Student: The target is a ParB/Sulfiredoxin domain-containing protein from Streptomyces: MSAVARYRGTLPTALLSDAAIRPTEYTRWAHAHTRFARREKDAAILAGLLETIPQRGLDVPVVLGISDRYGDVYVADGHHRAVALRILRAPRFPFHWYWIKNSGVHIEERPFPYYLLTPPARTA

The starting antibody Fv, with heavy (HC) and light (LC) chains each numbered sequentially, is: VH: QVQLVQSGAEVKKPGASVKVSCKAFGYTFTDYAIHWVRQAPGQGLEWVGWIVPRRGWTNYAQKFQGRVTMTRDTSISTAYMELSRLRSDDTAVYYCARFDYQKLAVDIWGQGTMVTVSS VL: DIQMTQSPSSVSASVGDRVTIACRASESSQDSLNWYQQRPGKAPQLLIYADDTLQSGVPSRFSGSGSGTDFTLTINSLQPEDFATYYCQQHDKRSMTFGGGTKLEIK

A model of the two together, with the target as the first chain:
Amino acid sequence: MSAVARYRGTLPTALLSDAAIRPTEYTRWAHAHTRFARREKDAAILAGLLETIPQRGLDVPVVLGISDRYGDVYVADGHHRAVALRILRAPRFPFHWYWIKNSGVHIEERPFPYYLLTPPARTA
Amino acid sequence: QVQLVQSGAEVKKPGASVKVSCKAFGYTFTDYAIHWVRQAPGQGLEWVGWIVPRRGWTNYAQKFQGRVTMTRDTSISTAYMELSRLRSDDTAVYYCARFDYQKLAVDIWGQGTMVTVSS
Amino acid sequence: DIQMTQSPSSVSASVGDRVTIACRASESSQDSLNWYQQRPGKAPQLLIYADDTLQSGVPSRFSGSGSGTDFTLTINSLQPEDFATYYCQQHDKRSMTFGGGTKLEIK
Repeated sequence: MSAVARYRGTLPTALLSDAAIRPTEYTRWAHAHTRFARREKDAAILAGLLETIPQRGLDVPVVLGISDRYGDVYVADGHHRAVALRILRAPRFPFHWYWIKNSGVHIEERPFPYYLLTPPARTA
Repeated sequence: QVQLVQSGAEVKKPGASVKVSCKAFGYTFTDYAIHWVRQAPGQGLEWVGWIVPRRGWTNYAQKFQGRVTMTRDTSISTAYMELSRLRSDDTAVYYCARFDYQKLAVDIWGQGTMVTVSS
Repeated sequence: DIQMTQSPSSVSASVGDRVTIACRASESSQDSLNWYQQRPGKAPQLLIYADDTLQSGVPSRFSGSGSGTDFTLTINSLQPEDFATYYCQQHDKRSMTFGGGTKLEIK
């Protein structure tokens, strides 16, 4: 089995949430939804995914980054795919992951840190 | 097999504190969150909070904020819940339960610990 | 905060009956709904997760359905061991919220 196979998995789509797996190019998932609906290019990409995912599944996995510095999990690549999955209420999604160290981006052969999907409490 | 075993029943007076333990068997303790849920006699289930054993991160229901402390000892695979300034309406069975992130549900429950608060 | 309302609060039924238990969330969420069974004097047990997926070892007479704010648990052909209290549950961000429970009693 290749190293790539050890860096892939599936997770419940409900974890694509501000509390568990946050977006990186947007403040919140709702913000990403709004931006994609307003911009013609993004809306076209999203419309294509909404058509193809129910028929053929998601061929390109969502890429998750894991930050040692912040102790969190975020979408590194695949925000359109993540938004489409959320709209469709797909039960699960395929993903790849990598770890980010303080000195830069490293691909490390470490197990996915499921415990980070229960992030620290925040003051209300 | 996979199980959570809790400490025995406690009888306390108002104003005291209680500390309930929850020992994990048959799985890697630091890979799963532990939730605490209580049930007053004849009543429903009430969420108290959770702890992430690997990091010691906690989250408490607002009702218990300031009175509950959740801790763990990873060397003996044990989670703890301490409730202070007890009052009669804290009388309940206290459960620990393992959170499974693949199911997004608590799938393994402890047997429960009865805490009775009476004068 | 999400509030979960179960109905009925209790139901009396006979072995072999079909029973439907409703659960309503105060607002729609992206989270899925879980069901737990609690037999008298015992800890709760996970029955159904992800709206309609049976936990390992749960008989096929149990089924879950629903979406958005309205969910149901159906028990086909009740057995003596099914007389218990049933709780629905969702997550509210990083917390759990339970319904008030439905007690299923033998008629």

Tutor: Every structure and outcome here is a computed prediction, not a laboratory measurement.

Student: What happens to binding in the mutant with LC Q30D and LC R94N?

Tutor: It is predicted to drop sharply. LC Gln30 only grazes the target, while LC Arg94 rests against target Ala19, Pro119 and Ala121. The mutant cannot be placed reliably, and the two edits' effects cannot be separated.

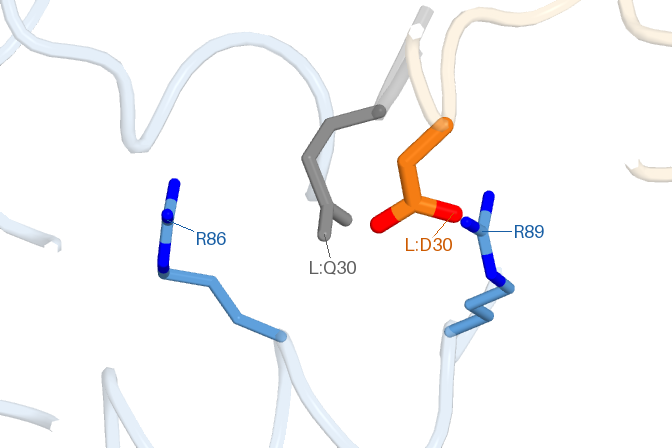
LC Q30D overlaid on the earlier pose near target Arg86 and Arg89, with the old side chain gray, the new one orange and target residues blue. Throughout, dashed lines are the polar contacts of just the one model drawn; a bond that most other predictions lack is treated as absent in the text.

Student: Could HC Y101R boost affinity for the target?

Tutor: No, it is predicted to reduce binding greatly. HC Tyr101, in CDR-H3, lies against target Tyr114, and with arginine no dependable binding mode emerges. A flexible, charged chain may be a poor substitute for that aromatic ring.

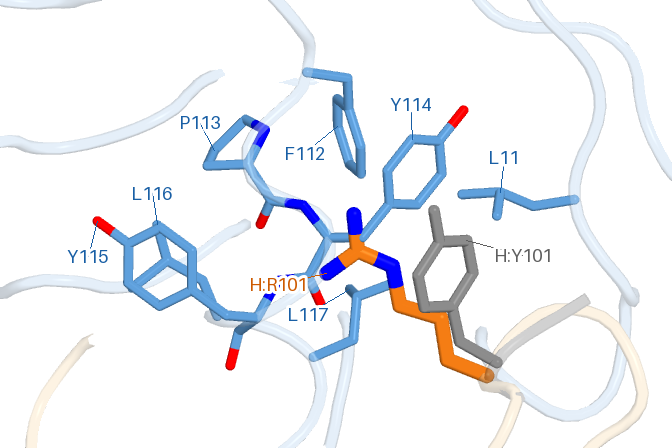
HC Y101R overlaid on the earlier pose, near target Tyr114, Tyr115 and Leu117.

Student: Evaluate HC Y101L with HC Q102R: better binder, worse binder, or equivalent?

Tutor: A far worse predicted binder, with an uncertain position. Besides removing the ring, this replaces HC Gln102, which hydrogen-bonds to target Arg92 and the Thr10 backbone. Arginine might repel target Arg92, but either edit could be responsible.

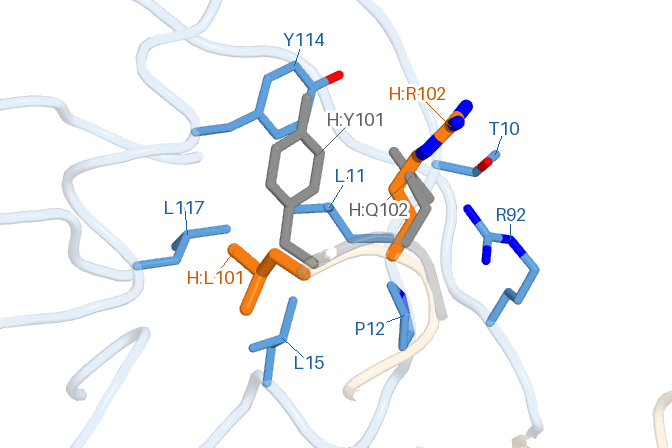
HC Y101L and Q102R overlaid on the earlier pose, near target Thr10, Arg92 and Tyr114.

Student: What does HC R55E do to binding?

Tutor: It is expected to fall steeply. HC Arg55, in CDR-H2, leans on target Tyr115, whereas the mutant has no trustworthy placement. Aromatic faces generally suit cations better than carboxylates, which may explain the loss.

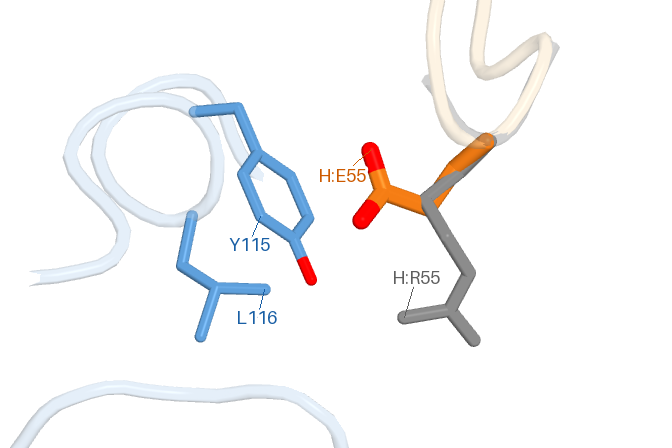
HC R55E overlaid on the earlier pose, beside target Tyr115 and Leu116.

Student: Could LC S28W with LC R94I strengthen binding?

Tutor: No, predicted binding weakens severely. LC Ser28, which just brushes target Arg89, becomes bulky, while the long LC Arg94 becomes shorter and branched. Without a reliable modelled complex, the cause stays unclear.

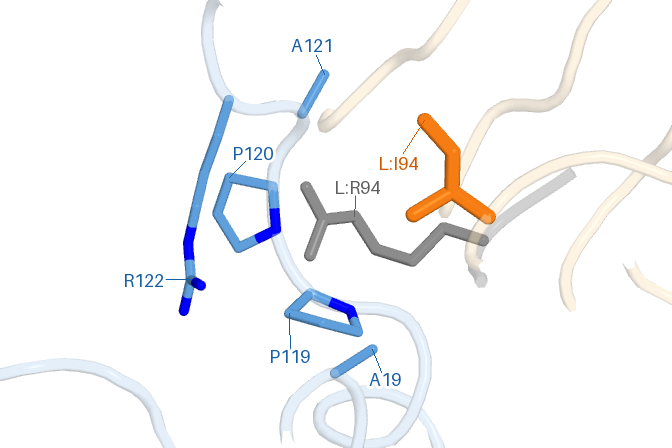
LC R94I overlaid on the earlier pose, near target Ala19, Pro119 and Arg122.

Student: Is LC R94Y alone better, worse, or equivalent?

Tutor: Far worse, by prediction. LC Arg94, in CDR-L3, sits near target Arg122, so removing its charge could ease repulsion. Yet the tyrosine mutant finds no convincing fit. Perhaps a rigid ring cannot reproduce arginine's packing around target Pro119.

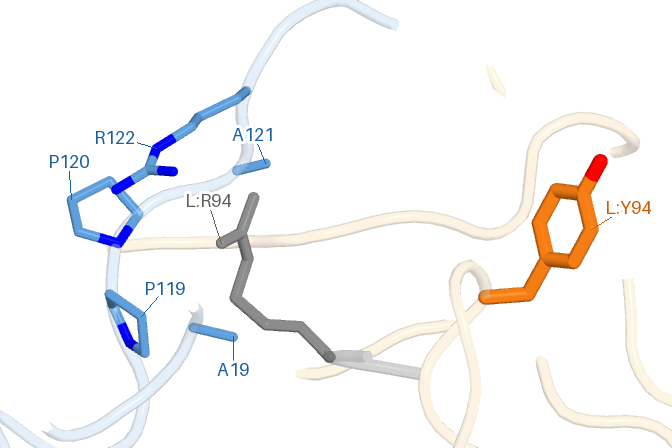
LC R94Y overlaid on the earlier pose, near target Ala19, Pro119 and Arg122.

Student: What happens with LC R94S?

Tutor: Predicted binding goes far down, again without a settled orientation. Serine is probably too short to span target Ala19, Pro119 and Ala121. The starting sequence remains the best design so far.

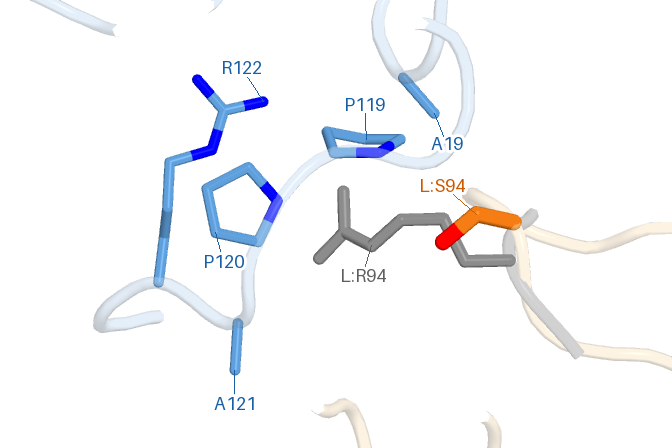
LC R94S with target Ala19 and Pro119 through Arg122.

Student: Could LC D31R boost affinity?

Tutor: Yes, it is expected to boost binding. LC Asp31, in CDR-L1, hardly reaches target Ala14. Arginine hydrogen-bonds to the backbone of target Arg89 and lies against Pro91, suggesting that reach and a hydrogen-bond donor help here. LC Gln30 also gains packing with target Ala14 and a hydrogen bond to the Arg86 backbone, though LC Arg94 leaves target Ala19. This becomes the best design so far, and the edit carries forward.

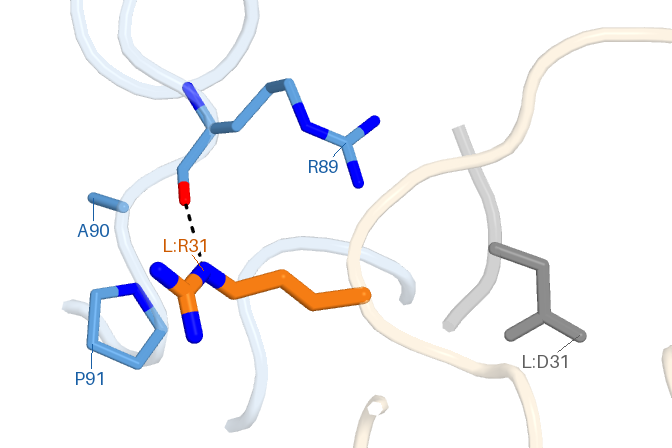
LC D31R, with the old binder overlaid on the new pose, beside target Arg89, Ala90 and Pro91.

Student: Evaluate HC W57S on that design: better, worse, or equivalent?

Tutor: A much worse binder is predicted. HC Trp57, in CDR-H2, covers target Leu116, Pro119 and Pro120, while serine makes no lasting contact. The binder shifts, HC Val52 and Arg55 lose target Tyr115, and LC Arg94 loses a hydrogen bond to the target Pro119 backbone. The broad ring seems to anchor its neighbors too.

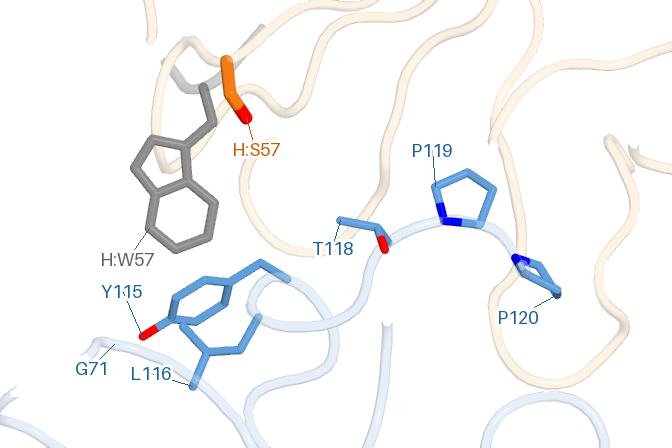
HC W57S with target Tyr115, Leu116, Pro119 and Pro120.

Student: What happens to binding with LC S28R?

Tutor: It is predicted to stay put. Serine's glancing contact with target Arg89 gives way to two nearby positive charges. Flexible side chains may soften that repulsion, but the edit is not kept.

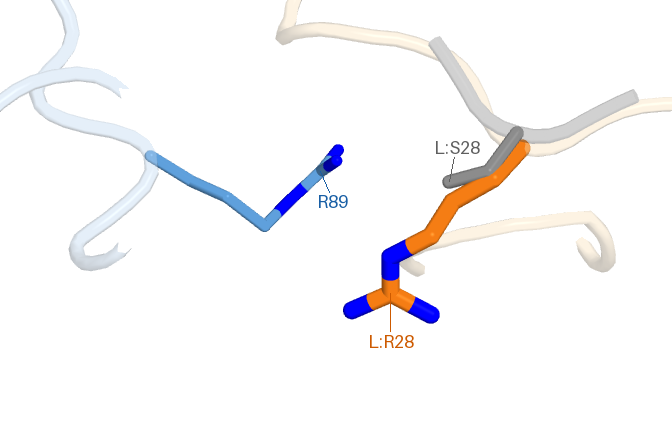
LC S28R beside target Arg89.

Student: Could LC Q30L tighten binding?

Tutor: No, modelled binding stays level. Leucine keeps the packing with target Ala14 and Arg86 and adds Thr13 and Arg89, but gives up the hydrogen bond to the Arg86 backbone. HC Val52 also loses target Thr118. Gains and losses plausibly cancel, and LC Gln30 stays.

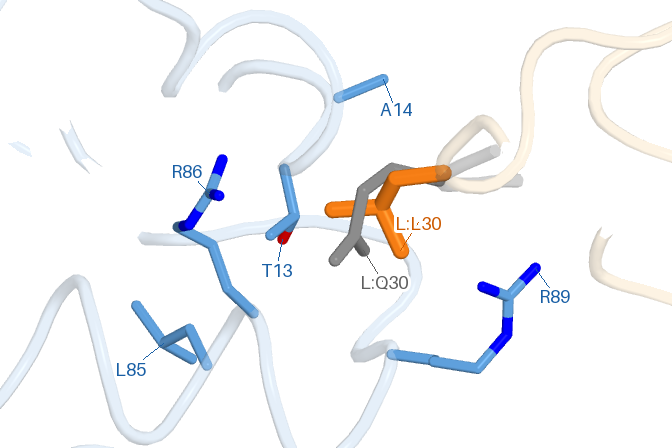
LC Q30L among target Thr13, Ala14, Arg86 and Arg89.

Student: How does LC S29Y rate: better, worse, or equivalent?

Tutor: Worse, in the prediction. The backbone of LC Ser29 hydrogen-bonds to target Arg89, which tyrosine only skims. LC Gln30 gains target Arg89 but loses Ala14, LC Lys93 gains target Ala19, and LC Arg94 loses its bond to target Pro119. The bulkier residue may disturb the loop's fit, and serine is retained.

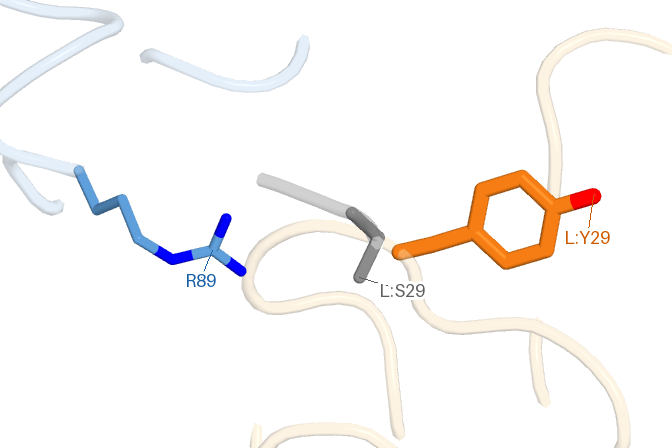
LC S29Y beside target Arg89.

Student: What happens in the HC F99L mutant?

Tutor: Predicted binding goes up. HC Phe99, in CDR-H3, has no consistent target contact, and leucine merely grazes target Thr118, so direct contacts explain little. LC Arg94 gains packing with target Ala19 and Ala121, hinting that the smaller residue lets nearby loops settle. The edit joins LC D31R in the best design so far.

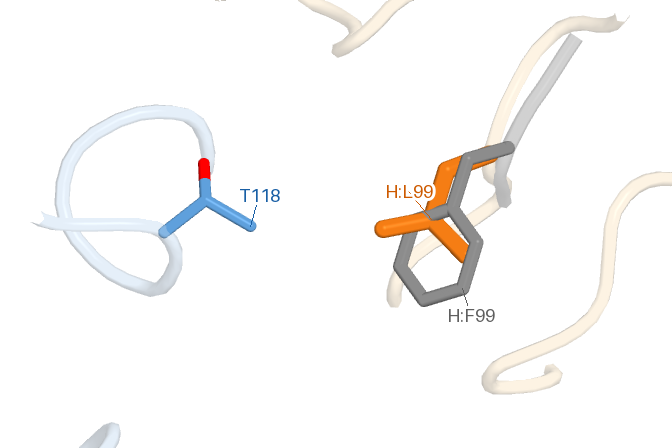
HC F99L near target Thr118.

Student: Could HC R54A with LC R94L raise affinity?

Tutor: Yes, a rise is predicted. HC Ala54 keeps arginine's contact with target Tyr115 without putting a positive charge near target Arg110. LC Leu94 keeps target Ala19, trading Pro120, Ala121 and the Pro119 backbone hydrogen bond for Ala20 and Thr118. Elsewhere, HC Arg55 gains target Leu116 and HC Leu104 loses target Pro12. Less repulsion and a snug nonpolar fit may both contribute, but neither edit is tested alone. Both carry forward.

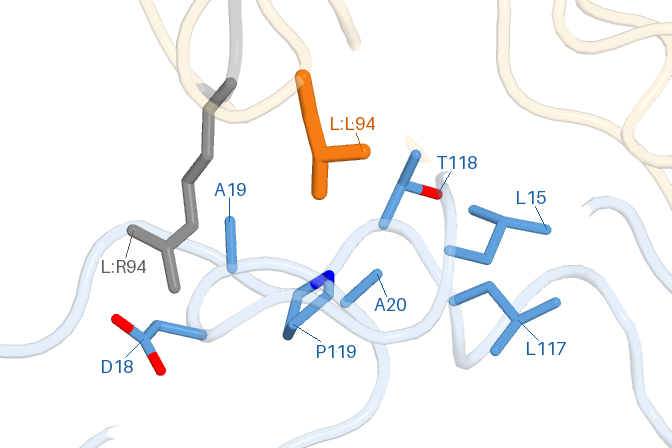
LC R94L among target Ala19, Ala20, Thr118 and Pro119.

Student: Evaluate HC W50M: better binder, worse binder, or equivalent?

Tutor: A far worse binder is expected. HC Trp50, in CDR-H2, spans target Thr118, Pro119 and Pro120. Methionine holds only Thr118, and LC Leu94 loses target Ala20. A slim hydrophobic chain apparently cannot replace a flat ring against prolines, so tryptophan stays.

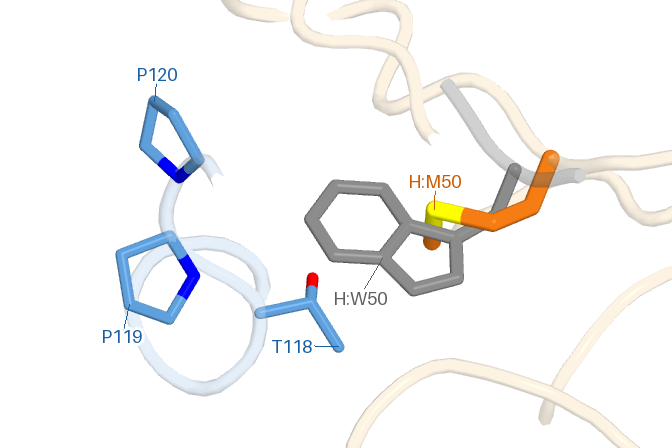
HC W50M with target Thr118, Pro119 and Pro120.

Student: Which design ranks best overall?

Tutor: The one with HC R54A, HC F99L, LC D31R and LC R94L, predicted to bind far better than the start, with a confidently modelled interface: VH: QVQLVQSGAEVKKPGASVKVSCKAFGYTFTDYAIHWVRQAPGQGLEWVGWIVPARGWTNYAQKFQGRVTMTRDTSISTAYMELSRLRSDDTAVYYCARLDYQKLAVDIWGQGTMVTVSS VL: DIQMTQSPSSVSASVGDRVTIACRASESSQRSLNWYQQRPGKAPQLLIYADDTLQSGVPSRFSGSGSGTDFTLTINSLQPEDFATYYCQQHDKLSMTFGGGTKLEIK

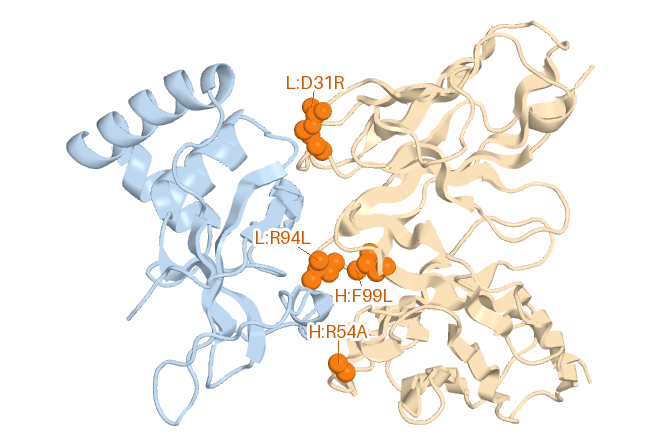
The final complex, with the target pale blue, the binder pale orange and side chains that differ from the start as orange spheres.

Student: What does this target want from a binder?

Tutor: The predictions favor broad aromatics at HC 50, 57 and 101, against the target stretch from Tyr114 to Pro120. Alongside them, HC Arg55 meets target Tyr115, and HC Gln102 hydrogen-bonds to target Thr10, Arg92 and Tyr114. They also favor small LC Ser29 beside target Arg89, long LC Arg31 reaching target Pro91, and leucine over phenylalanine at HC 99. LC 30 accepts glutamine or leucine.

LC 94 looks selective. Leucine fits against target Ala19 and Ala20, at least together with HC Ala54 and the other retained edits, whereas tyrosine and serine fare badly in the starting design. The predictions argue against shrinking either tryptophan, or placing glutamate at HC 55, arginine at HC 101 or a bulky ring at LC 29.